Computational notes on an antibody against plasmid stabilization protein

The target was plasmid stabilization protein from the DPANN group of archaea.

Target sequence: MYEIFLQPPAEHFIKNLIKEKQKKILDKIEELSENPQKGHELLGRLKGLRSLRIDTYRVIYKIKSAKLIVYVLSVGNRGNVYSKNIQNP

Starting binder, an antibody Fv, with VH and VL each numbered sequentially from its first residue: VH: EVQLQQSGAELVKPGASVKLSCTSSGFPHKRYEIQWVKQRPEEGLEWIGRISELFKYPKYDPKFQGKATITVDTSSNTAYLQLNSLTSEDTALYYCTRNIFFLRTEFDYWGQGTLVTVSA VL: DIQMTQSPASLSASVGETVTITCRASGNIYNRISWFQQKQGKSPQLLVYSASKRADGVPSRFSGSGSGTQYSLKINSLQPEDFGTYYCQHVSSPKITFGGGTKLEIK

Modelled complex:
Amino acid sequence: MYEIFLQPPAEHFIKNLIKEKQKKILDKIEELSENPQKGHELLGRLKGLRSLRIDTYRVIYKIKSAKLIVYVLSVGNRGNVYSKNIQNP
Amino acid sequence: EVQLQQSGAELVKPGASVKLSCTSSGFPHKRYEIQWVKQRPEEGLEWIGRISELFKYPKYDPKFQGKATITVDTSSNTAYLQLNSLTSEDTALYYCTRNIFFLRTEFDYWGQGTLVTVSA
Amino acid sequence: DIQMTQSPASLSASVGETVTITCRASGNIYNRISWFQQKQGKSPQLLVYSASKRADGVPSRFSGSGSGTQYSLKINSLQPEDFGTYYCQHVSSPKITFGGGTKLEIK
């Protein structure tokens, strides 16, 4: 099972949502601890990252398999999450 | 210095409810979860549930669903454990402990425990 | 759900001896295991996390090891202050599971 790190951009976005949406997103993010491959791989400038779909939201994350860590780098709406500057730890 | 201060011992009758508190101080950030743990005499440690201070999002062990209610008041840095419909099986020490959000292997701070005694 | 079987349930040893406490998981837990010491009348205290990482301030005579389904806490050269109860703990989403405990008593 993987430990999950929420990076500040992801925390900020989730915190500004209503509680029902926070719960839905956090539950789905927590599933990555057992199945980090659940999101699909990204290409181009986001190569090496994955995207998990949750309704109209997307969770951008990176798997560090050797350390059993998932970094959740960003959360946003599908229309603009991929255009943001995503900081890779 | 980081501290978790728990409320005092409770002596209660069967069928009653009790609300325990766990107040945190000295924490540099709000990126923590508070876990609640039960310990009956001559028994081991048993996880009840948790709440994130950041998101106020509780989770419970299925055994405690309906028995326990976990809440948090961010303005006072206090988490609460309410236990309903008390029986002798609820007589135990109740601990709070904290971890960094989603880093659930580092339970580095524990409260002193609150004894709940349920007697007729 | 992952079950944690801790052994032995009790253990008698003398000061200066070396002891080993074991936890077995019902499935692979990927080193997501911690070890705690609880002295009589006190809160649990973290000794080891992530299978082998010692917590700050914990003496080097405590060491954790293991992988997969089997993990151990080793205490070299027991000191008088080491007697008490030891617990392993595993974290899975969303649940936390404790081992049954090992009571370490002076012989």

None of the binders described here was made or tested; the structures, and the effects of mutations on binding, are all computed predictions.

1. Within the binder, the double change of VH tyrosine 57 to lysine and VL serine 93 to alanine was predicted to decrease affinity for the target. Tyr57, in CDR-H2, had packed on target Lys23, Leu26 and Asp27 and hydrogen-bonded to Asp27. Ser93, in CDR-L3, had packed on and hydrogen-bonded to target Glu30. The mutant's interface could not be modelled with confidence, so its new contacts are unknown. Losing the tyrosine ring and the serine hydroxyl may both have cost binding, but the pair cannot be separated here. The parent sequence stayed as it was.

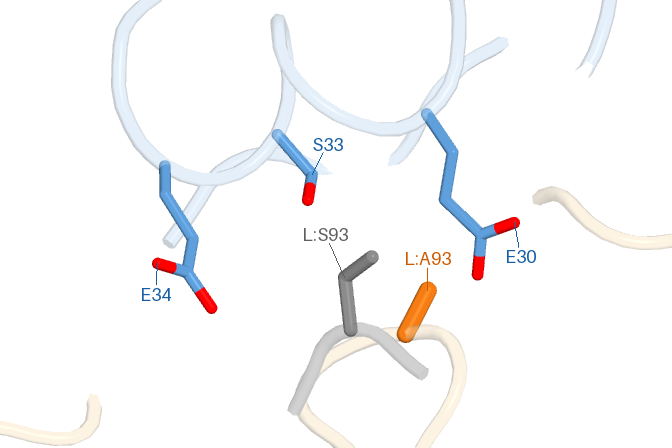
VL serine 93 to alanine, with the old side chain gray, the new one orange and target residues Glu30, Ser33 and Glu34 blue, laid onto the earlier design's pose. Dashes in these pictures mark polar contacts in a single prediction; some don't hold up in repeat predictions, and the text doesn't count them.

2. The VH phenylalanine 102 to isoleucine mutant, set against the parent sequence, was predicted to be a weaker binder of the target. Phe102 sits in CDR-H3, where it had packed on target Ile4, Leu6, Ile29 and Glu30. Isoleucine is also greasy, but it is smaller and has no aromatic ring, which probably left this mostly hydrophobic patch less well covered. No reliable pose emerged for the mutant, so that remains an inference. The mutation was not kept.

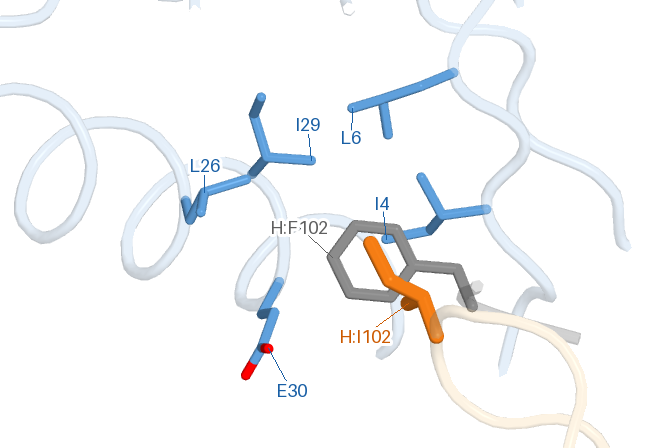
VH phenylalanine 102 to isoleucine, near target residues Ile4, Leu6, Leu26, Ile29 and Glu30.

3. Log entry: VL serine 93 to lysine versus the parent sequence, predicted worse. This was the CDR-L3 position that had packed on and hydrogen-bonded to target Glu30. A positive charge might have been expected to suit that acidic residue, yet the mutant gave no trustworthy interface. Lysine is much longer than serine and lacks its hydroxyl, so size may have mattered more than charge at this spot. Serine was retained.

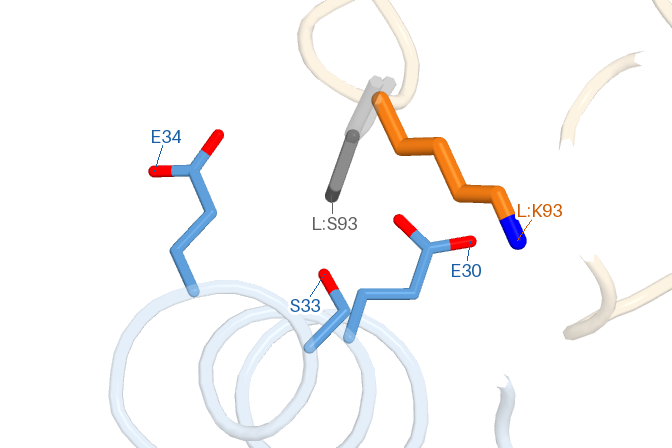
VL serine 93 to lysine, near target residues Glu30, Ser33 and Glu34.

4. Seemingly, the affinity of the VH tyrosine 57 to arginine mutant for the target was lower than that of the parent sequence, by prediction. With this CDR-H2 residue changed alone, the tyrosine's packing on target Lys23, Leu26 and Asp27 and its hydrogen bond to Asp27 were all at stake. Arginine could in principle pair with Asp27, but it has no aromatic ring to cover Leu26, a likely reason for the loss. The modelled interface was too uncertain to show what replaced those contacts. Tyr57 stayed.

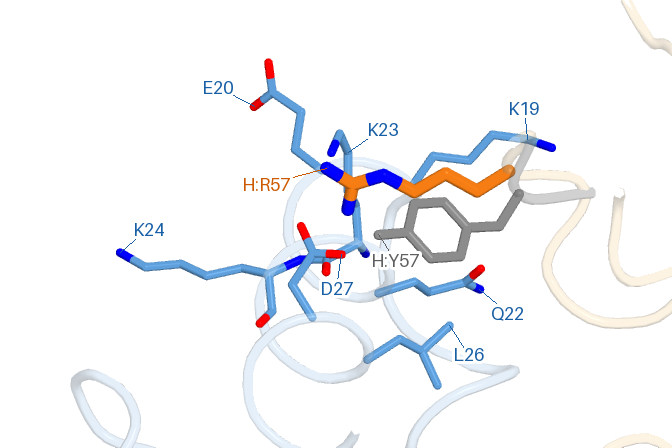
VH tyrosine 57 to arginine, laid onto the earlier design's pose, near target residues including Lys19, Lys23, Leu26 and Asp27.

5. The predicted binding of the VH proline 58 to threonine mutant to the target outperformed that of the parent sequence. Residue 58 lies in CDR-H2 between Tyr57 and Lys59, and neither proline nor threonine held a steady contact with the target. The recorded gain was next door, where VH Tyr57 added a hydrogen bond to target Glu30. The benefit may therefore have been indirect, though one new contact is thin evidence. This mutant became the new parent sequence.

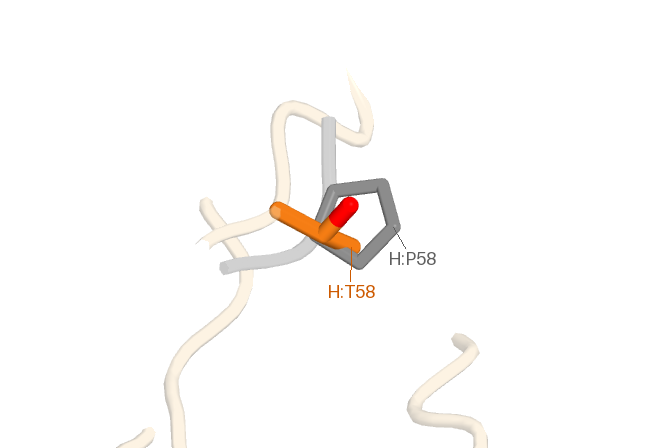
VH proline 58 to threonine, with no target residue close enough to be drawn.

6. Binding strength for the double mutant, VH phenylalanine 102 to glutamate with VL arginine 32 to phenylalanine, was predicted to be far lower than for the parent sequence. In CDR-H3, Phe102 had packed on target Ile4, Leu6, Ile29 and Glu30. In CDR-L1, Arg32 had packed on target Met1 and Glu3 and hydrogen-bonded to the backbone of Met1. Glutamate put a negative charge where a greasy ring had been, beside the acidic Glu30, which plausibly hurt. The share due to Arg32 is unknown, and the mutant's pose was unreliable. Neither mutation was carried forward.

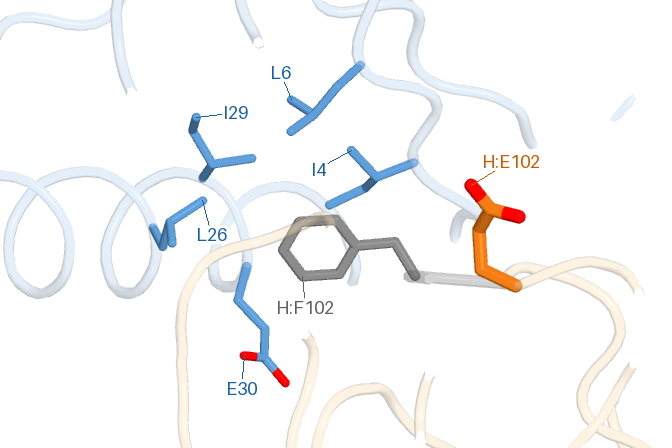
VH phenylalanine 102 to glutamate, laid onto the earlier design's pose, near target residues Ile4, Leu6, Leu26, Ile29 and Glu30.

7. Within the binder, the VH threonine 105 to tyrosine change was predicted to decrease affinity for the target. Thr105, in CDR-H3, had only grazed target Glu3. Tyrosine packed on Glu3 and hydrogen-bonded to it, so the local contacts looked richer while the prediction went the other way. Nothing in the listed contacts accounts for this; the larger side chain may have carried a cost that they do not show. Threonine was kept.

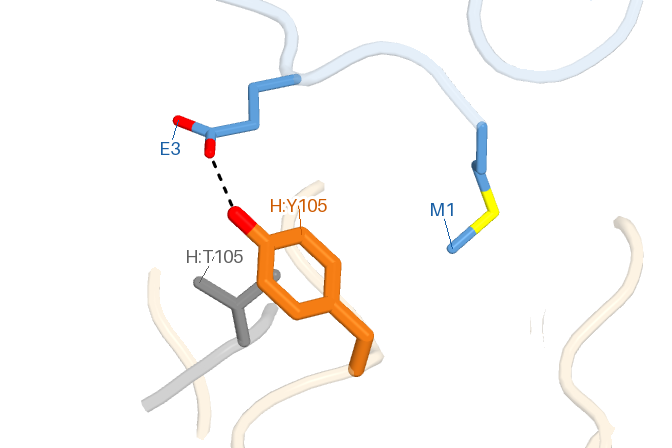
VH threonine 105 to tyrosine, near target residues Met1 and Glu3.

8. The VH arginine 104 to glutamine mutant, set against the parent sequence, was predicted to be a weaker binder of the target. Arg104, in CDR-H3, had formed a salt bridge with target Glu30. Uncharged glutamine could not, and this is the likeliest reason for the loss. Its side chain instead hydrogen-bonded to the backbone of target Ile4 and Leu6 and packed on Phe5, while its own backbone hydrogen-bonded to Glu11. The binder had also settled in a different pose, so the two sets of contacts are not strictly comparable. Arg104 remained.

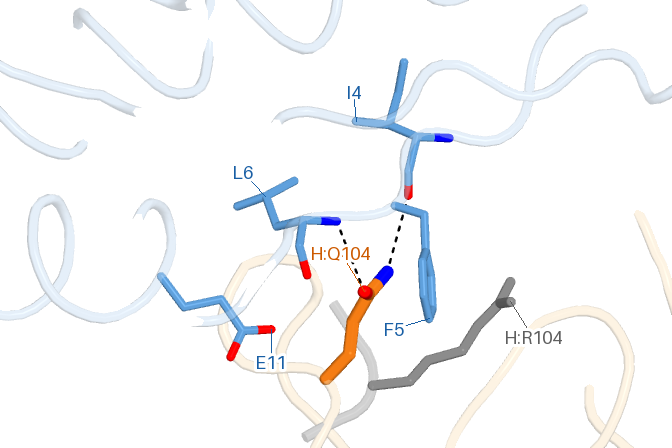
VH arginine 104 to glutamine, with the old binder laid onto the new pose, near target residues Ile4, Phe5, Leu6 and Glu11.

9. Log entry: VH phenylalanine 55 to leucine plus VH tyrosine 57 to asparagine versus the parent sequence, predicted far worse. Both residues belong to CDR-H2. Phe55 had packed on target Leu6, Ile14, Lys15 and Leu26; Tyr57 had packed on Leu26 and Asp27, with hydrogen bonds to Asp27 and Glu30. The mutations removed two aromatic rings at once, which probably stripped cover from Leu26, a residue they shared. No dependable pose was obtained, and the damage cannot be divided between them. The parent sequence was unchanged.

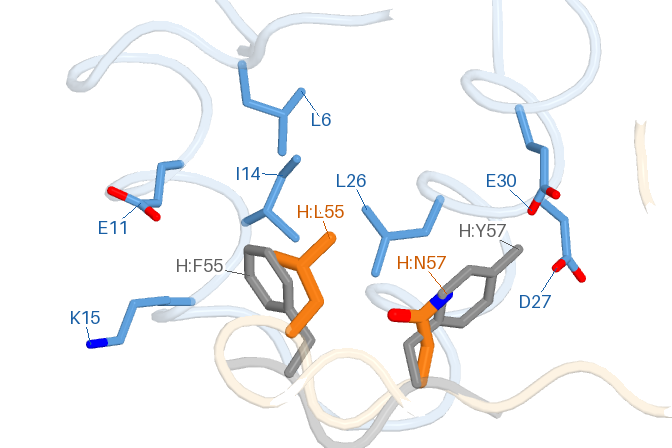
VH phenylalanine 55 to leucine and VH tyrosine 57 to asparagine, laid onto the earlier design's pose, near target residues including Ile14, Lys15, Leu26, Asp27 and Glu30.

10. Seemingly, the affinity of the VH leucine 103 to lysine mutant for the target was higher than that of the parent sequence, by prediction. Leu103, in CDR-H3, had packed on target Phe5. Lysine packed on Glu3 instead, and its positive charge probably suited that acidic neighbour better. Elsewhere, VL Arg32 gained a salt bridge with target Glu34, while VH Leu54 gave up its packing on Lys15. The mutation was adopted, giving a new parent sequence.

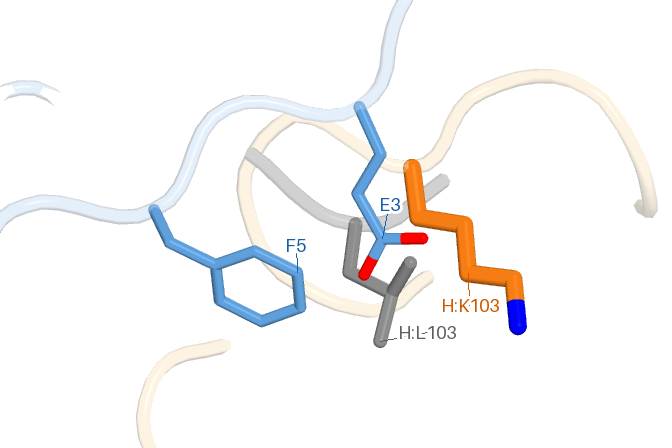
VH leucine 103 to lysine, near target residues Glu3 and Phe5.

11. The predicted binding of the double mutant, VH lysine 56 to aspartate with VH arginine 104 to serine, fell far short of the parent sequence. Lys56, in CDR-H2, had made no steady target contact, and Asp56 merely came near Lys19. In CDR-H3, Arg104 had packed on target Met1 and bridged to Glu30; Ser104 held nothing steadily. Losing that charge pair is the plainest explanation, though the mutations came together. VL Arg32 also lost its salt bridge with Glu34, and new contacts from VH Phe102 and VL Ser92 evidently did not compensate. Both mutations were dropped.

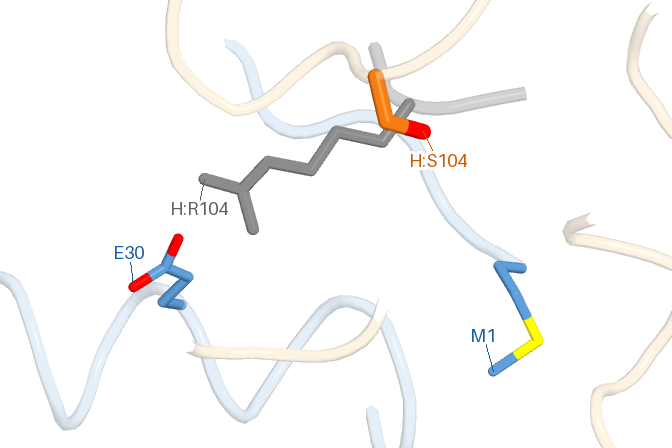
VH arginine 104 to serine, near target residues Met1 and Glu30.

12. Binding strength for the VH phenylalanine 102 to glycine mutant was predicted to be far lower than for the parent sequence. In this parent, the CDR-H3 phenylalanine packed on target Ile4 and Glu30. Glycine, with no side chain to offer, only skimmed Tyr2 and Glu3. The missing ring is the probable cause. Two other contacts vanished as well: the backbone hydrogen bond from VH Phe55 to target Lys19, and the salt bridge between VL Arg32 and Glu34. Phe102 was restored.

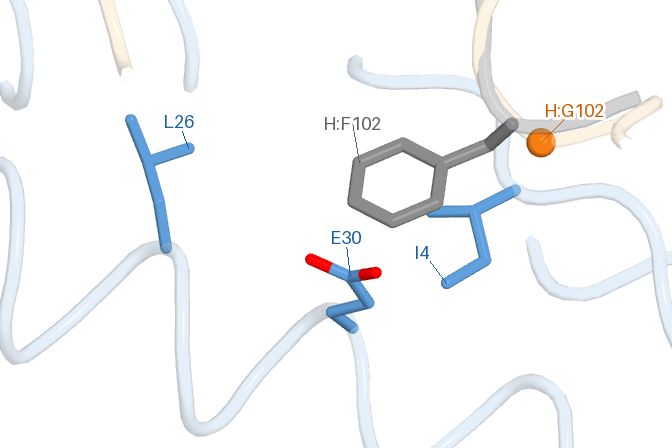
VH phenylalanine 102 to glycine, near target residues Ile4, Leu26 and Glu30.

13. Within the binder, the VH threonine 105 to tyrosine change, now made beside Lys103, was predicted to decrease affinity for the target. Thr105 had no steady contact in this parent. Tyr105 packed on and hydrogen-bonded to target Glu3, and VH Arg31 and Leu54 gained packing on Glu11 and Lys15. Against that, VL Val91 lost its packing on Met1 and VL Ser93 its packing on Glu34. The contacts pull both ways and do not settle the matter. The mutation was not taken up.

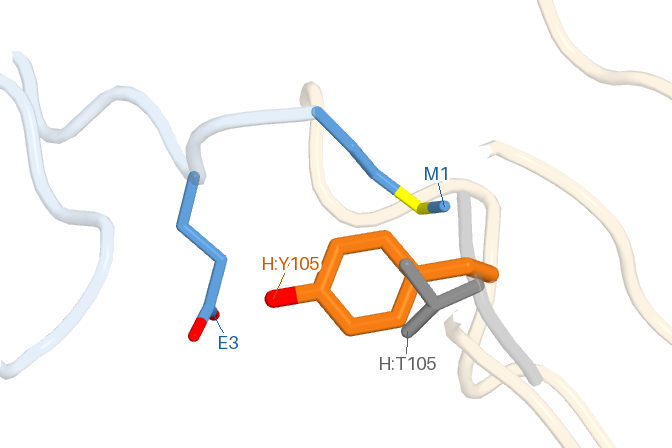
VH threonine 105 to tyrosine, in the binder carrying Lys103, near target residues Met1 and Glu3.

14. The double mutant, VH phenylalanine 101 to proline with VL serine 92 to tyrosine, set against the parent sequence, was predicted to be a far weaker binder of the target. Phe101, in CDR-H3, had packed on target Leu6; Ser92, in CDR-L3, had made only slight contact with Met1 and Glu34. Proline is smaller and not aromatic, so lost cover over Leu6 may have contributed, but the effect of the tyrosine was not isolated. The mutant's interface could not be placed reliably. The parent sequence stood.

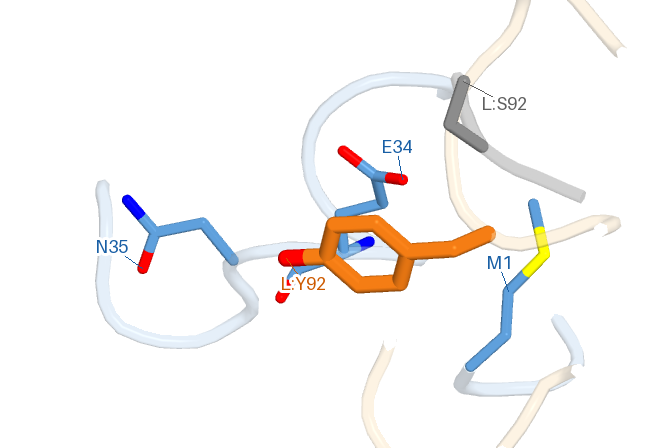
VL serine 92 to tyrosine, laid onto the earlier design's pose, near target residues Met1, Glu34 and Asn35.

15. Log entry: VL tyrosine 30 to arginine plus VL serine 93 to threonine versus the parent sequence, predicted better. Tyr30, in CDR-L1, had no steady contact, and Arg30 only approached target Glu34. Thr93 kept the hydroxyl and the packing on Glu30, kept its backbone hydrogen bond to Glu34, and added a side-chain hydrogen bond to Glu34. In VH, Tyr57 gained packing on Glu30 and Lys59 a salt bridge with it. Added positive charge near acidic residues may have helped, but credit cannot be split between the two mutations. Together they formed the new parent sequence.

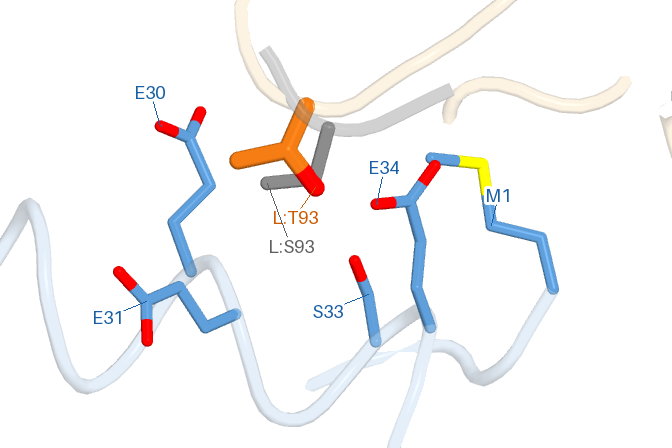
VL serine 93 to threonine, near target residues Met1, Glu30, Glu31, Ser33 and Glu34.

16. Seemingly, the affinity of the VH threonine 105 to tyrosine mutant for the target, made in this newest parent, was far lower than that of the parent sequence, by prediction. Thr105 had just touched target Met1, whereas Tyr105 found no steady partner. VL Thr93 gained packing on Glu34, which gives no clue to the size of the drop. The bulkier side chain may simply have been poorly accommodated. Threonine was kept.

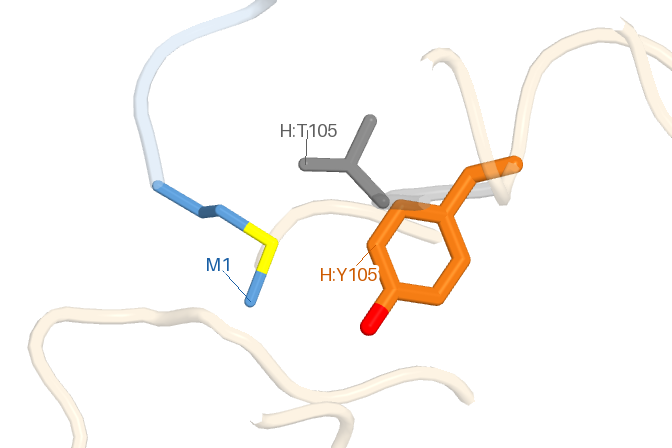
VH threonine 105 to tyrosine, in the binder carrying VL Arg30 and Thr93, near target residue Met1.

The overall best was the mutant from paragraph 15, predicted to bind far more strongly than the starting binder. It carried four mutations: VH proline 58 to threonine, VH leucine 103 to lysine, VL tyrosine 30 to arginine and VL serine 93 to threonine.

Final binder, VH and VL: VH: EVQLQQSGAELVKPGASVKLSCTSSGFPHKRYEIQWVKQRPEEGLEWIGRISELFKYTKYDPKFQGKATITVDTSSNTAYLQLNSLTSEDTALYYCTRNIFFKRTEFDYWGQGTLVTVSA VL: DIQMTQSPASLSASVGETVTITCRASGNIRNRISWFQQKQGKSPQLLVYSASKRADGVPSRFSGSGSGTQYSLKINSLQPEDFGTYYCQHVSTPKITFGGGTKLEIK

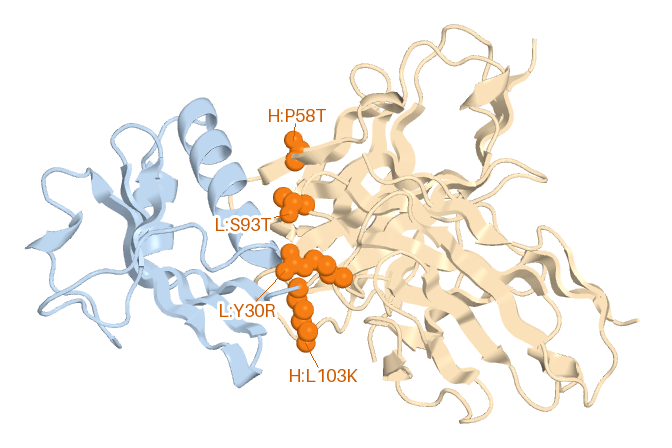
The whole final complex, with the target pale blue, the binder pale orange and the side chains that differ from the start shown as orange spheres.

What this target wants from a binder, as far as the predictions favor anything, was aromatic cover over its greasy patch and positive charge around its acidic rim. VH Phe102, against target Ile4 and Glu30, had the clearest case: isoleucine and glycine were each predicted worse alone. VH Tyr57, beside Leu26, Asp27 and Glu30, also favored its ring, since arginine alone was worse. Phe55 and Phe101 probably matter too, but were changed only in pairs.

Among charged positions, VH Arg104 should stay arginine to meet Glu30, and lysine was favored at VH 103, near Glu3. VH Arg31, Arg50 and Lys59 paired with acidic target residues in the final model but were never varied. VL Arg32 paired with Glu34, though its only replacement came in a double mutant. At VL 93 a small hydroxyl side chain looked best: lysine alone was worse, while alanine and threonine were each tried only alongside another mutation.

The predictions advise against shrinking or charging Phe102, removing the charge of Arg104, or placing tyrosine at VH 105, which was worse in three different parents. That last case is also a caution: a new contact did not guarantee better predicted binding.